Substitutions in a minibinder against the acetolactate synthase small subunit

The target is the acetolactate synthase small subunit from a Marinimicrobia bacterium.

Target sequence: MIVKQTIITYVKDEPGVLNRIASHFYRLNYNIESIAAGRSEVRGITRLTIVCNHTDDYNQSLIKNHLEDLDTVLDVIDISNVPSVLREHALVKLKPGKKGMSLLNDLVSEKGAKIIDNDNSICIVEATGEVEEVENLIKKLKQFEILEIMRSGKVAMVKVDQDEHRVEIEEMKRQKGWTTQQISDALY

Starting binder sequence: GRTLIVSISKQHFNEEFIKAVLKAFLGDDKITVEKKDNRLTVTTSDGDTYDAFQSKSNLSLTIE

The predicted pose of the binder on its target:
Amino acid sequence: MIVKQTIITYVKDEPGVLNRIASHFYRLNYNIESIAAGRSEVRGITRLTIVCNHTDDYNQSLIKNHLEDLDTVLDVIDISNVPSVLREHALVKLKPGKKGMSLLNDLVSEKGAKIIDNDNSICIVEATGEVEEVENLIKKLKQFEILEIMRSGKVAMVKVDQDEHRVEIEEMKRQKGWTTQQISDALY
Amino acid sequence: GRTLIVSISKQHFNEEFIKAVLKAFLGDDKITVEKKDNRLTVTTSDGDTYDAFQSKSNLSLTIE
């Protein structure tokens, strides 16, 4: 049985931390579908959104427990069954061809999609929205010659009535004894 | 189908990280990765090949 998980991980923003995290997924036979990383609201802390799955009859807390044991990991939150917002942003550079331009205009008429740059032969299409909507548009755009794709990855945040994890971040910093100096080298 | 999407800041986006994520996605610890411009060709231990798009901070791969 395939079990899909969405995991938020807060980590020190330092070299090598993401390699260690990815390696844990591999060693535990998890399949990573998406990793998106960026600065969190807390200086020096990176927020990861990781979407993964596992095919075995497996403890769903296994990856959370392993990541929590890392000294560079502040907190791990499994939001798979928590009401959440899931979004993605993508840019696709493509050649529609002269006859394909009409079809491209029809495809991008959907909410959250538009042509943001073009010349006589090349277009850049932007898509933003729910993960499935972005994925479906990208699938349709692959009928054209694709030159370049940038995807933000899946980003997630629990809905406003589930905002308990923010308090846990502040508490975990205190419990780990992390000082501003230990995390101030992150880019601000 | 399956899709791998990785988006991280460029300071963390190195060859060792890319290989670790691809191994986890493909379930194969003996992959070969060749890069040309914005494309990666990934060859599994079984000889299957997959193409991925890569930039300084982004990787995407779709298995149909």

All structures and outcomes here are computed, with each verdict resting on how a model scores the predicted interface and none on an experiment.

Round 1. Changing binder Val6 to Ala, Ala20 to Lys and Phe53 to Gln is predicted to impair binding. In the parent sequence these residues only graze the target: Val6 at Ile35, Ala20 at helical Ala22, Ser23 and Tyr26, and Phe53 at Leu147 and Ile149. The variant cannot be placed reliably. Losing two hydrophobic side chains may weaken the binder's fold, but the three effects cannot be separated.

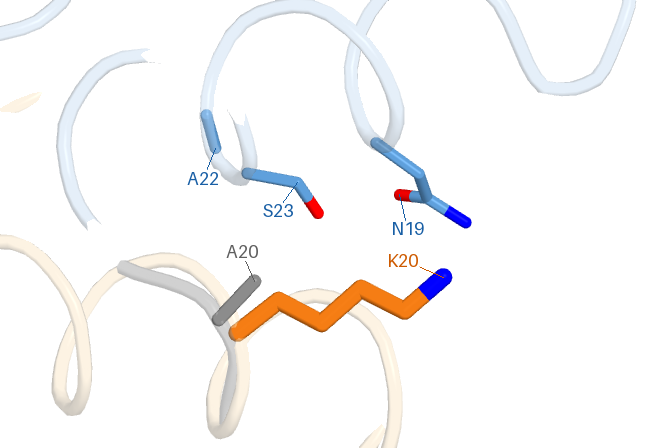
Ala20 to Lys, overlaid on the parent's pose near target Asn19, Ala22 and Ser23, with the old side chain gray, the new one orange and target residues blue. Only one of the repeated predictions is pictured each time, with dashes for its possible hydrogen bonds; the text goes by what most predictions agree on, which may be fewer bonds.

Round 2. With Ser60 to Gly, predicted binding is weaker. Ser60, in the binder's last strand, makes only marginal contact with target Arg151, yet without it the model finds no convincing arrangement. That contact explains little; glycine's flexibility may unsettle the strand.

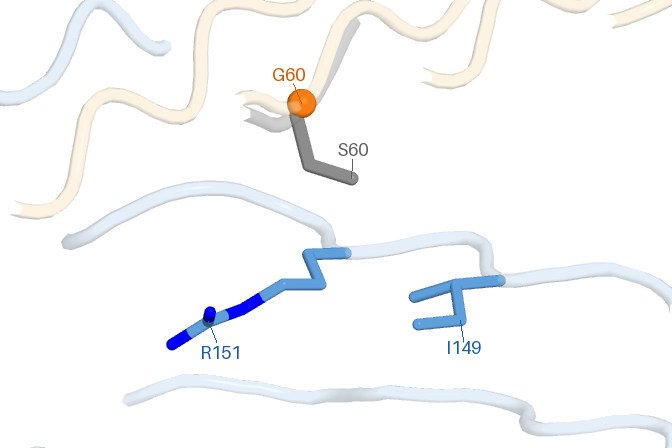
Ser60 to Gly, overlaid on the parent's pose, with target Ile149 and Arg151.

Round 3. Ser7 to Lys is inferior by the score. Ser7 lies in the binder's first strand, where its backbone pairs with target Ile35 and Ala37, and it both rests against target Ser152 and hydrogen-bonds to that residue's backbone. Lysine leaves the docking uncertain, perhaps because it is too large for this space.

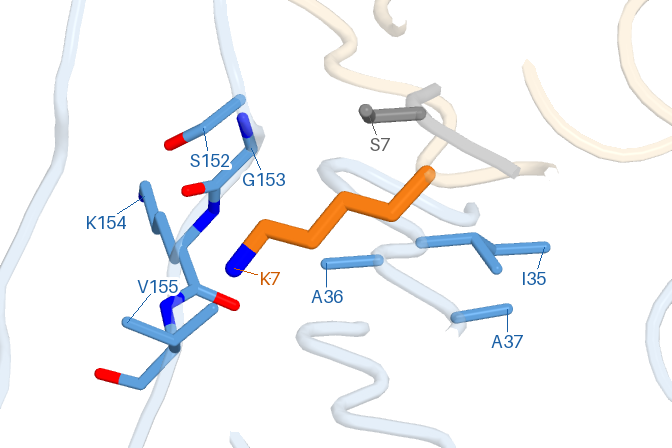
Ser7 to Lys, overlaid on the parent's pose, with target Ile35, Ala37 and Ser152.

Round 4. Phe17 to Tyr together with Ser60 to Lys comes out behind in the prediction. Phe17, on the binder's first helix, lies against target Leu18, Asn19, Ala22 and Ile35. No dependable pose remains. An added hydroxyl may suit this mostly nonpolar patch poorly, and lysine at 60 could repel target Arg151, but neither is tested alone.

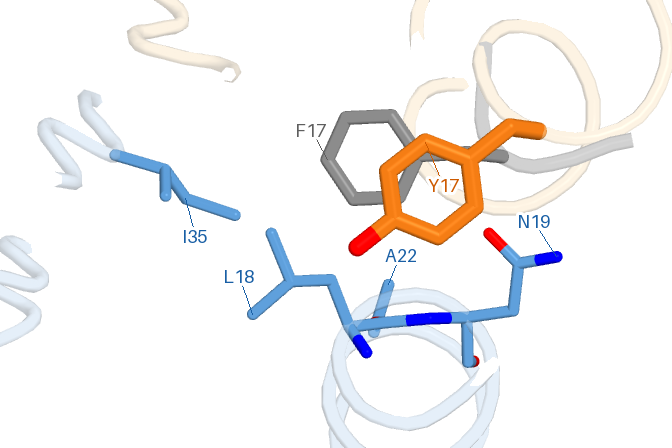
Phe17 to Tyr, overlaid on the parent's pose, with target Leu18, Asn19, Ala22 and Ile35.

Round 5. Ser7 to Ile, His12 to Ala and Phe25 to Gln are jointly predicted to be harmful. In the parent, the loop residue His12 hydrogen-bonds to target Asp13 and touches Leu18, while helical Phe25 brushes target Asn31 and Ile32. The variant's placement is unresolved. Crowding at position 7 would agree with round 3, although removing either ring could also matter.

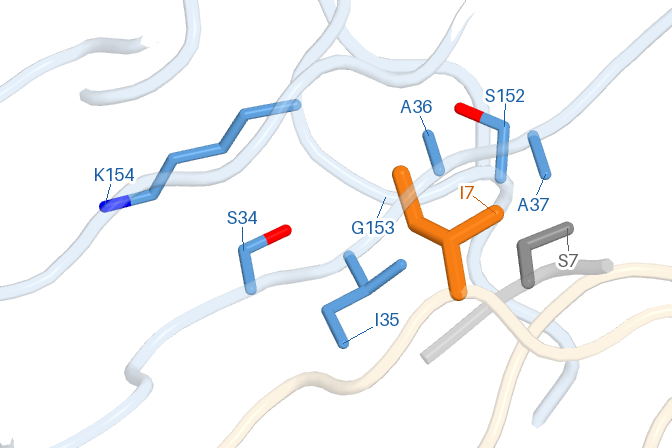
Ser7 to Ile, overlaid on the parent's pose, with target Ile35, Ala37 and Ser152.

Round 6. Ile31 to Leu, Thr44 to Asp and Glu64 to Asp leave predicted binding about the same. These binder positions, two in loops and one in the third strand, have no lasting contact with the target before or after, which probably explains the tolerance. The starting design remains the parent sequence.

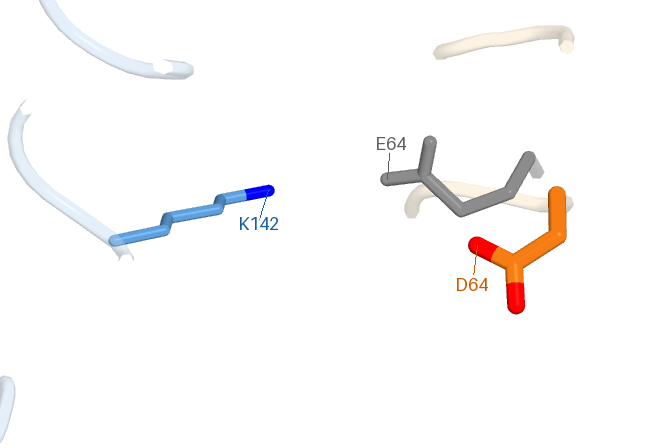
Glu64 to Asp, with target Lys142.

Round 7. Lys23 to Arg is predicted to be harmless, though it brings no gain and is not kept. Both long, positive side chains reach from the binder's helix to target Tyr26, so they seem to do the same job. Binder Phe17 loses its packing against target Asn19 at no evident cost.

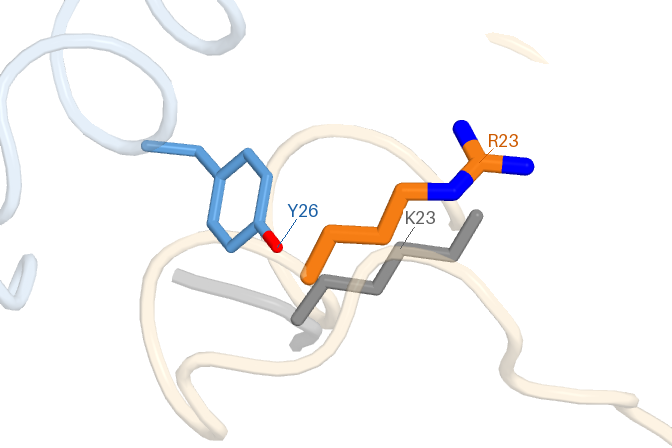
Lys23 to Arg, with target Tyr26.

Round 8. His12 to Phe with Phe13 to Met is predicted to improve binding. Position 12 gives up its hydrogen bond to target Asp13 but stays against Leu18, a nonpolar partner that plausibly favors phenylalanine. Position 13 has no persistent target contact in either form, though it could shape the loop. Binder Glu16 gains a hydrogen bond to target Asn19, while binder Arg2 leaves target Asn31. Both substitutions enter the parent sequence.

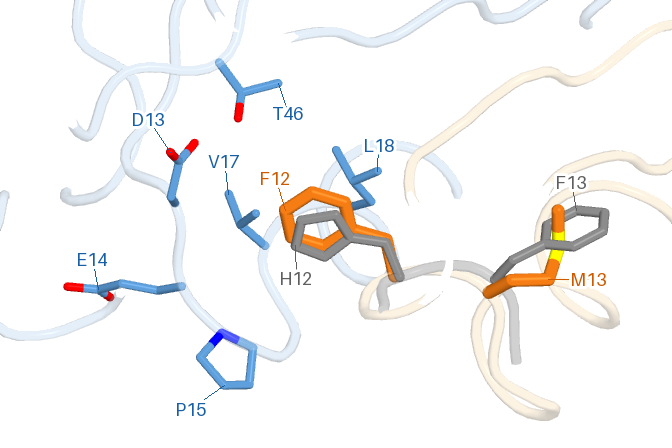
His12 to Phe and Phe13 to Met, with target Asp13, Val17 and Leu18.

Round 9. After Gln11 to Val and Gly27 to Phe, predicted binding is weaker. Both loop positions gain contacts: Val11 meets target Leu187, and Phe27 covers target Asn29, Tyr30 and Asn31, where glycine only skimmed Tyr26 and Asn31. However, binder Asp29 loses a hydrogen bond to target Tyr26. The loop may need glycine's freedom, and added contacts evidently do not ensure a better prediction.

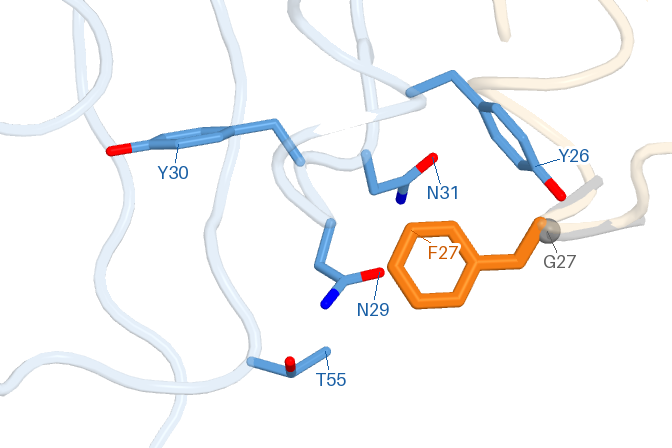
Gly27 to Phe, with target Tyr26, Asn29, Tyr30 and Asn31.

Round 10. Ser9 to Pro comes out ahead in the prediction and is carried forward. Serine, in the loop after the binder's first strand, has no regular partner, whereas proline sits against target Ala37. Binder Leu4 also reaches target Glu33, Phe12 reaches target Val17, and Asn58 hydrogen-bonds to the backbone of target Arg151. Proline probably supplies a small nonpolar contact while stiffening the loop in a useful shape.

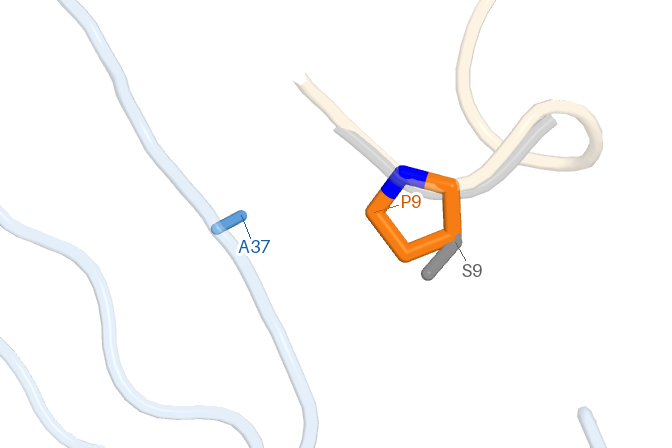
Ser9 to Pro, with target Ala37.

Round 11. Ala24 to Leu is predicted to impair binding severely. Alanine on the binder's helix fits against target Tyr26 and Ile32. Leucine keeps both and adds target Phe25, but binder Leu4 loses target Ile32 and Glu33, and binder Phe17 loses target Ile35. The larger side chain appears to wedge the surfaces apart.

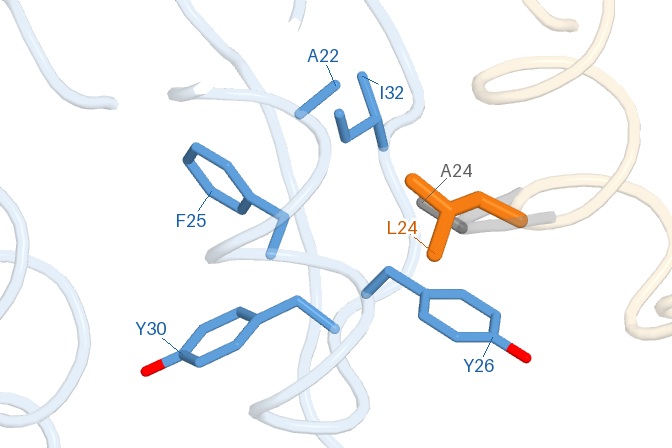
Ala24 to Leu, with target Phe25, Tyr26 and Ile32.

Round 12. Ile5 to Lys combined with Ile8 to Glu is far inferior by the score. Ile5 pairs through its backbone with target Glu33 and Ile35 and lies against Arg151 and Gly153; Ile8, just beyond the strand, contacts target Leu18 and Ala37. No credible pose survives. Burying charges in these places is probably costly, though each one's share is unknown.

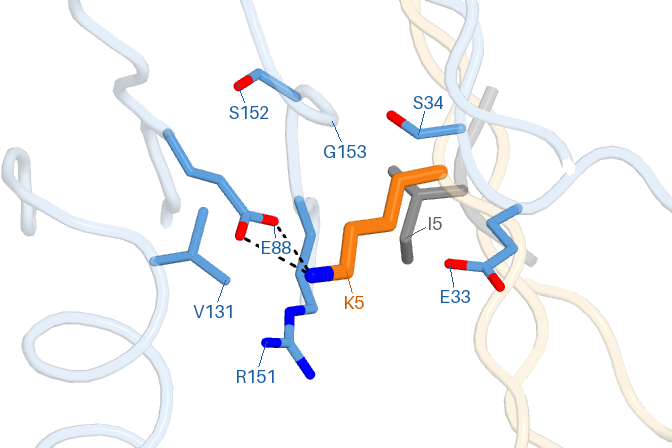
Ile5 to Lys, with target Glu33, Ser34, Arg151 and Gly153.

Round 13. With Leu4 to Lys and Asp29 to Glu, predicted binding is much weaker. In the parent, Leu4 of the first strand lies on target Ile32 and Glu33, and the loop residue Asp29 touches and hydrogen-bonds to target Tyr26. The model cannot settle on a complex. Lysine may be a poor cover for Ile32, and the longer glutamate may miss Tyr26.

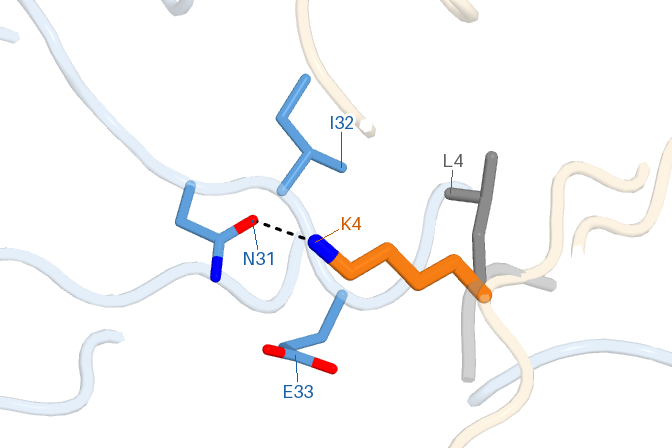
Leu4 to Lys, with target Asn31, Ile32 and Glu33.

Round 14. Thr3 to Asp, Ala20 to Phe and Ala24 to Gln together come out behind in the prediction. Thr3 only grazes target Glu33 and Arg151; aspartate forms a salt bridge with Arg151 but lies near the like charges of target Glu33 and Glu135. Phe20 extends alanine's contact with target Ala22 to Ser23 and Tyr26. Gln24 keeps target Tyr26 but loses Ile32, and binder Leu4 again lifts off target Ile32 and Glu33. The resemblance to round 11 suggests crowding at 24, possibly compounded by repulsion at 3.

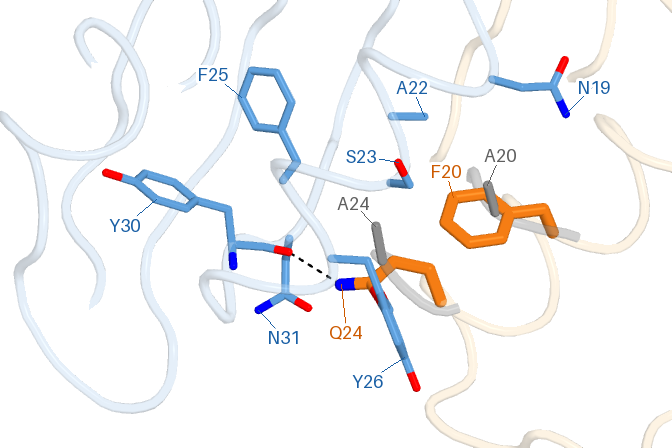
Ala20 to Phe and Ala24 to Gln, with target Ala22, Ser23 and Tyr26.

Round 15. Phe12 to Leu is predicted to be harmful. Phenylalanine touches target Val17, Leu18 and Leu187, and leucine retains only the last two. Binder Leu4 also loses target Glu33, and Asp29 loses a hydrogen bond to target Tyr26. Hydrophobicity alone seems insufficient at position 12, where the broad ring spans more of the patch.

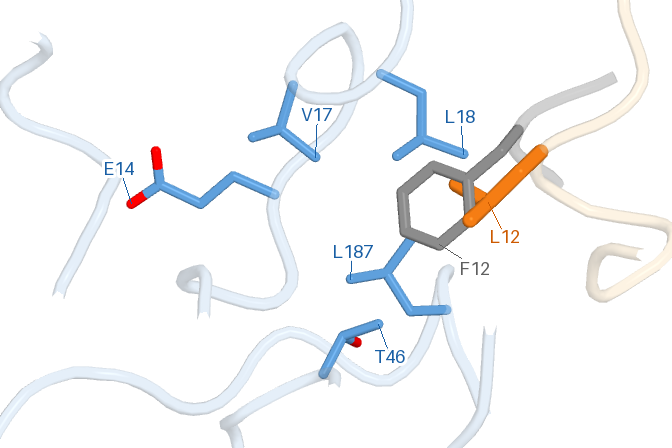
Phe12 to Leu, with target Val17, Leu18 and Leu187.

Round 16. Ile5 to Ala, Val21 to Ile and Lys23 to Asn are predicted to impair binding greatly. The binder shifts: Ala5 touches target Ser152 instead of Arg151 and Gly153, its backbone loses target Glu33 and Ser34, and binder Ser7 no longer pairs with target Ile35. On the helix, Ile21 presses more closely on target Ile35 than valine does, while the short Asn23 hardly reaches target Tyr26. Too little bulk at 5 may let the strand slip, although the helix substitutions could contribute.

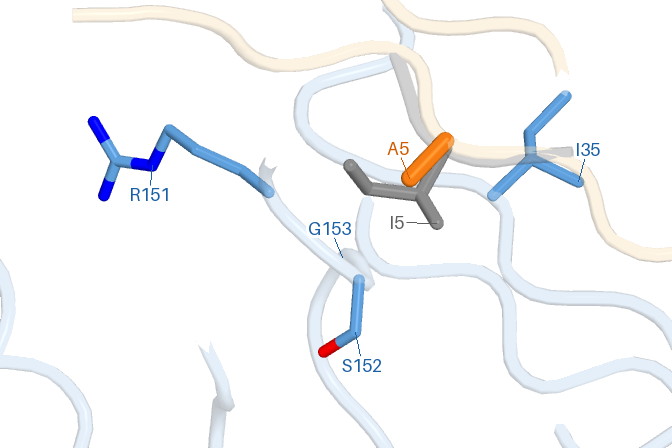
Ile5 to Ala, with the old binder overlaid on the new pose, beside target Ile35, Arg151, Ser152 and Gly153.

Round 17. Gln11 to His, Ala20 to Tyr and Lys23 to Met are together superior by the score, and all join the parent sequence. Gln11 only brushes target Leu187, whereas His11 hydrogen-bonds to target Asp13, which binder Phe12 now also touches. Tyr20 covers target Ser23 as well as Ala22, and Met23 keeps the contact with target Tyr26 without a charge. Binder Asp29 loses its backbone hydrogen bond to that tyrosine. The new hydrogen bond and wider coverage of the target helix may both help, but no substitution can be credited alone.

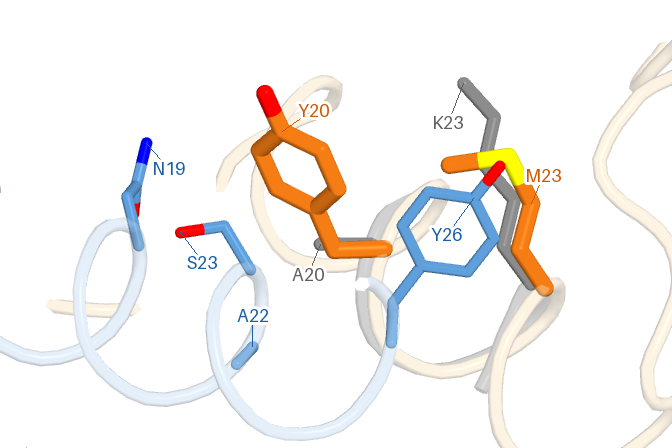
Ala20 to Tyr and Lys23 to Met, with target Asn19, Ala22, Ser23 and Tyr26.

Round 18. Ile5 to Val with Thr49 to Lys makes little difference to predicted binding and is not adopted. Valine preserves the backbone bonds to target Glu33, Ser34 and Ile35 and the packing against Arg151 and Gly153, suggesting that a branched, nonpolar side chain suffices. Position 49, in the binder's fourth strand, stays clear of the target.

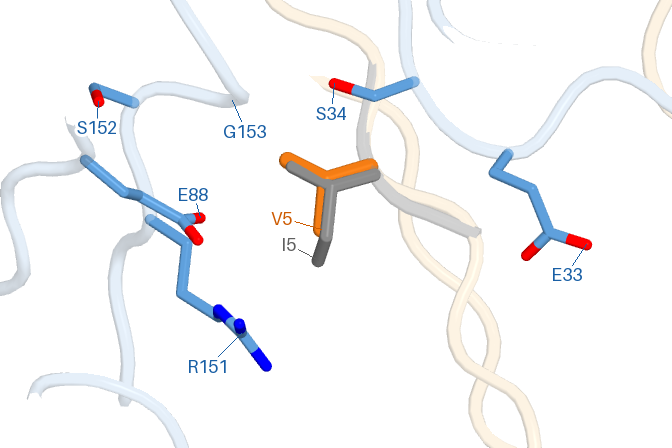
Ile5 to Val, with target Glu33, Ser34, Arg151 and Gly153.

The best design is that of round 17, carrying Ser9 to Pro, Gln11 to His, His12 to Phe, Phe13 to Met, Ala20 to Tyr and Lys23 to Met. Its interface is modelled with confidence, and its predicted binding is far stronger than that of the starting design.

Final binder sequence: GRTLIVSIPKHFMNEEFIKYVLMAFLGDDKITVEKKDNRLTVTTSDGDTYDAFQSKSNLSLTIE

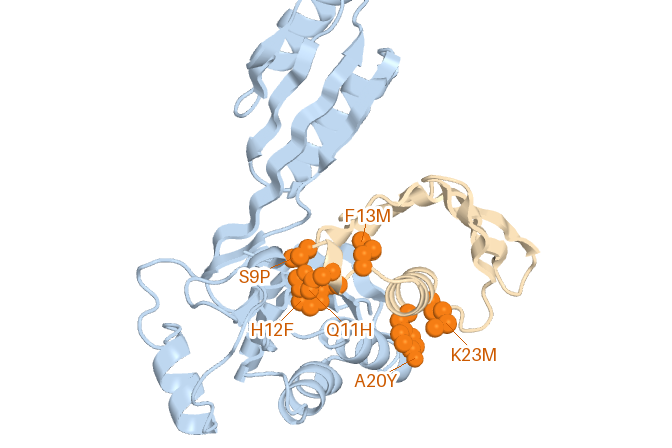
The whole final complex, with the target pale blue, the binder pale orange and side chains that differ from the start as orange spheres.

Against this target, the predictions favor a binder strand paired with the target strand from Glu33 to Ala37. Binder position 5 suits isoleucine or valine, and position 7 a small serine beside target Ser152. Nonpolar Leu4 and Ile8 cover target Ile32 and Leu18. In the following loop, proline at 9 meets target Ala37, and phenylalanine at 12 spans target Val17 and Leu18 better than leucine does.

Along the binder's helix, the predictions favor Phe17 against target Leu18, Ala22 and Ile35, a long side chain at 23 reaching target Tyr26, and a small alanine at 24. His11, Tyr20 and Met23 are supported only as a group. The clearest things to avoid are bulk at 7 and 24 and glycine at 60. Evidence from combined substitutions also argues against charge at 4, 5 and 8, and against alanine at 5.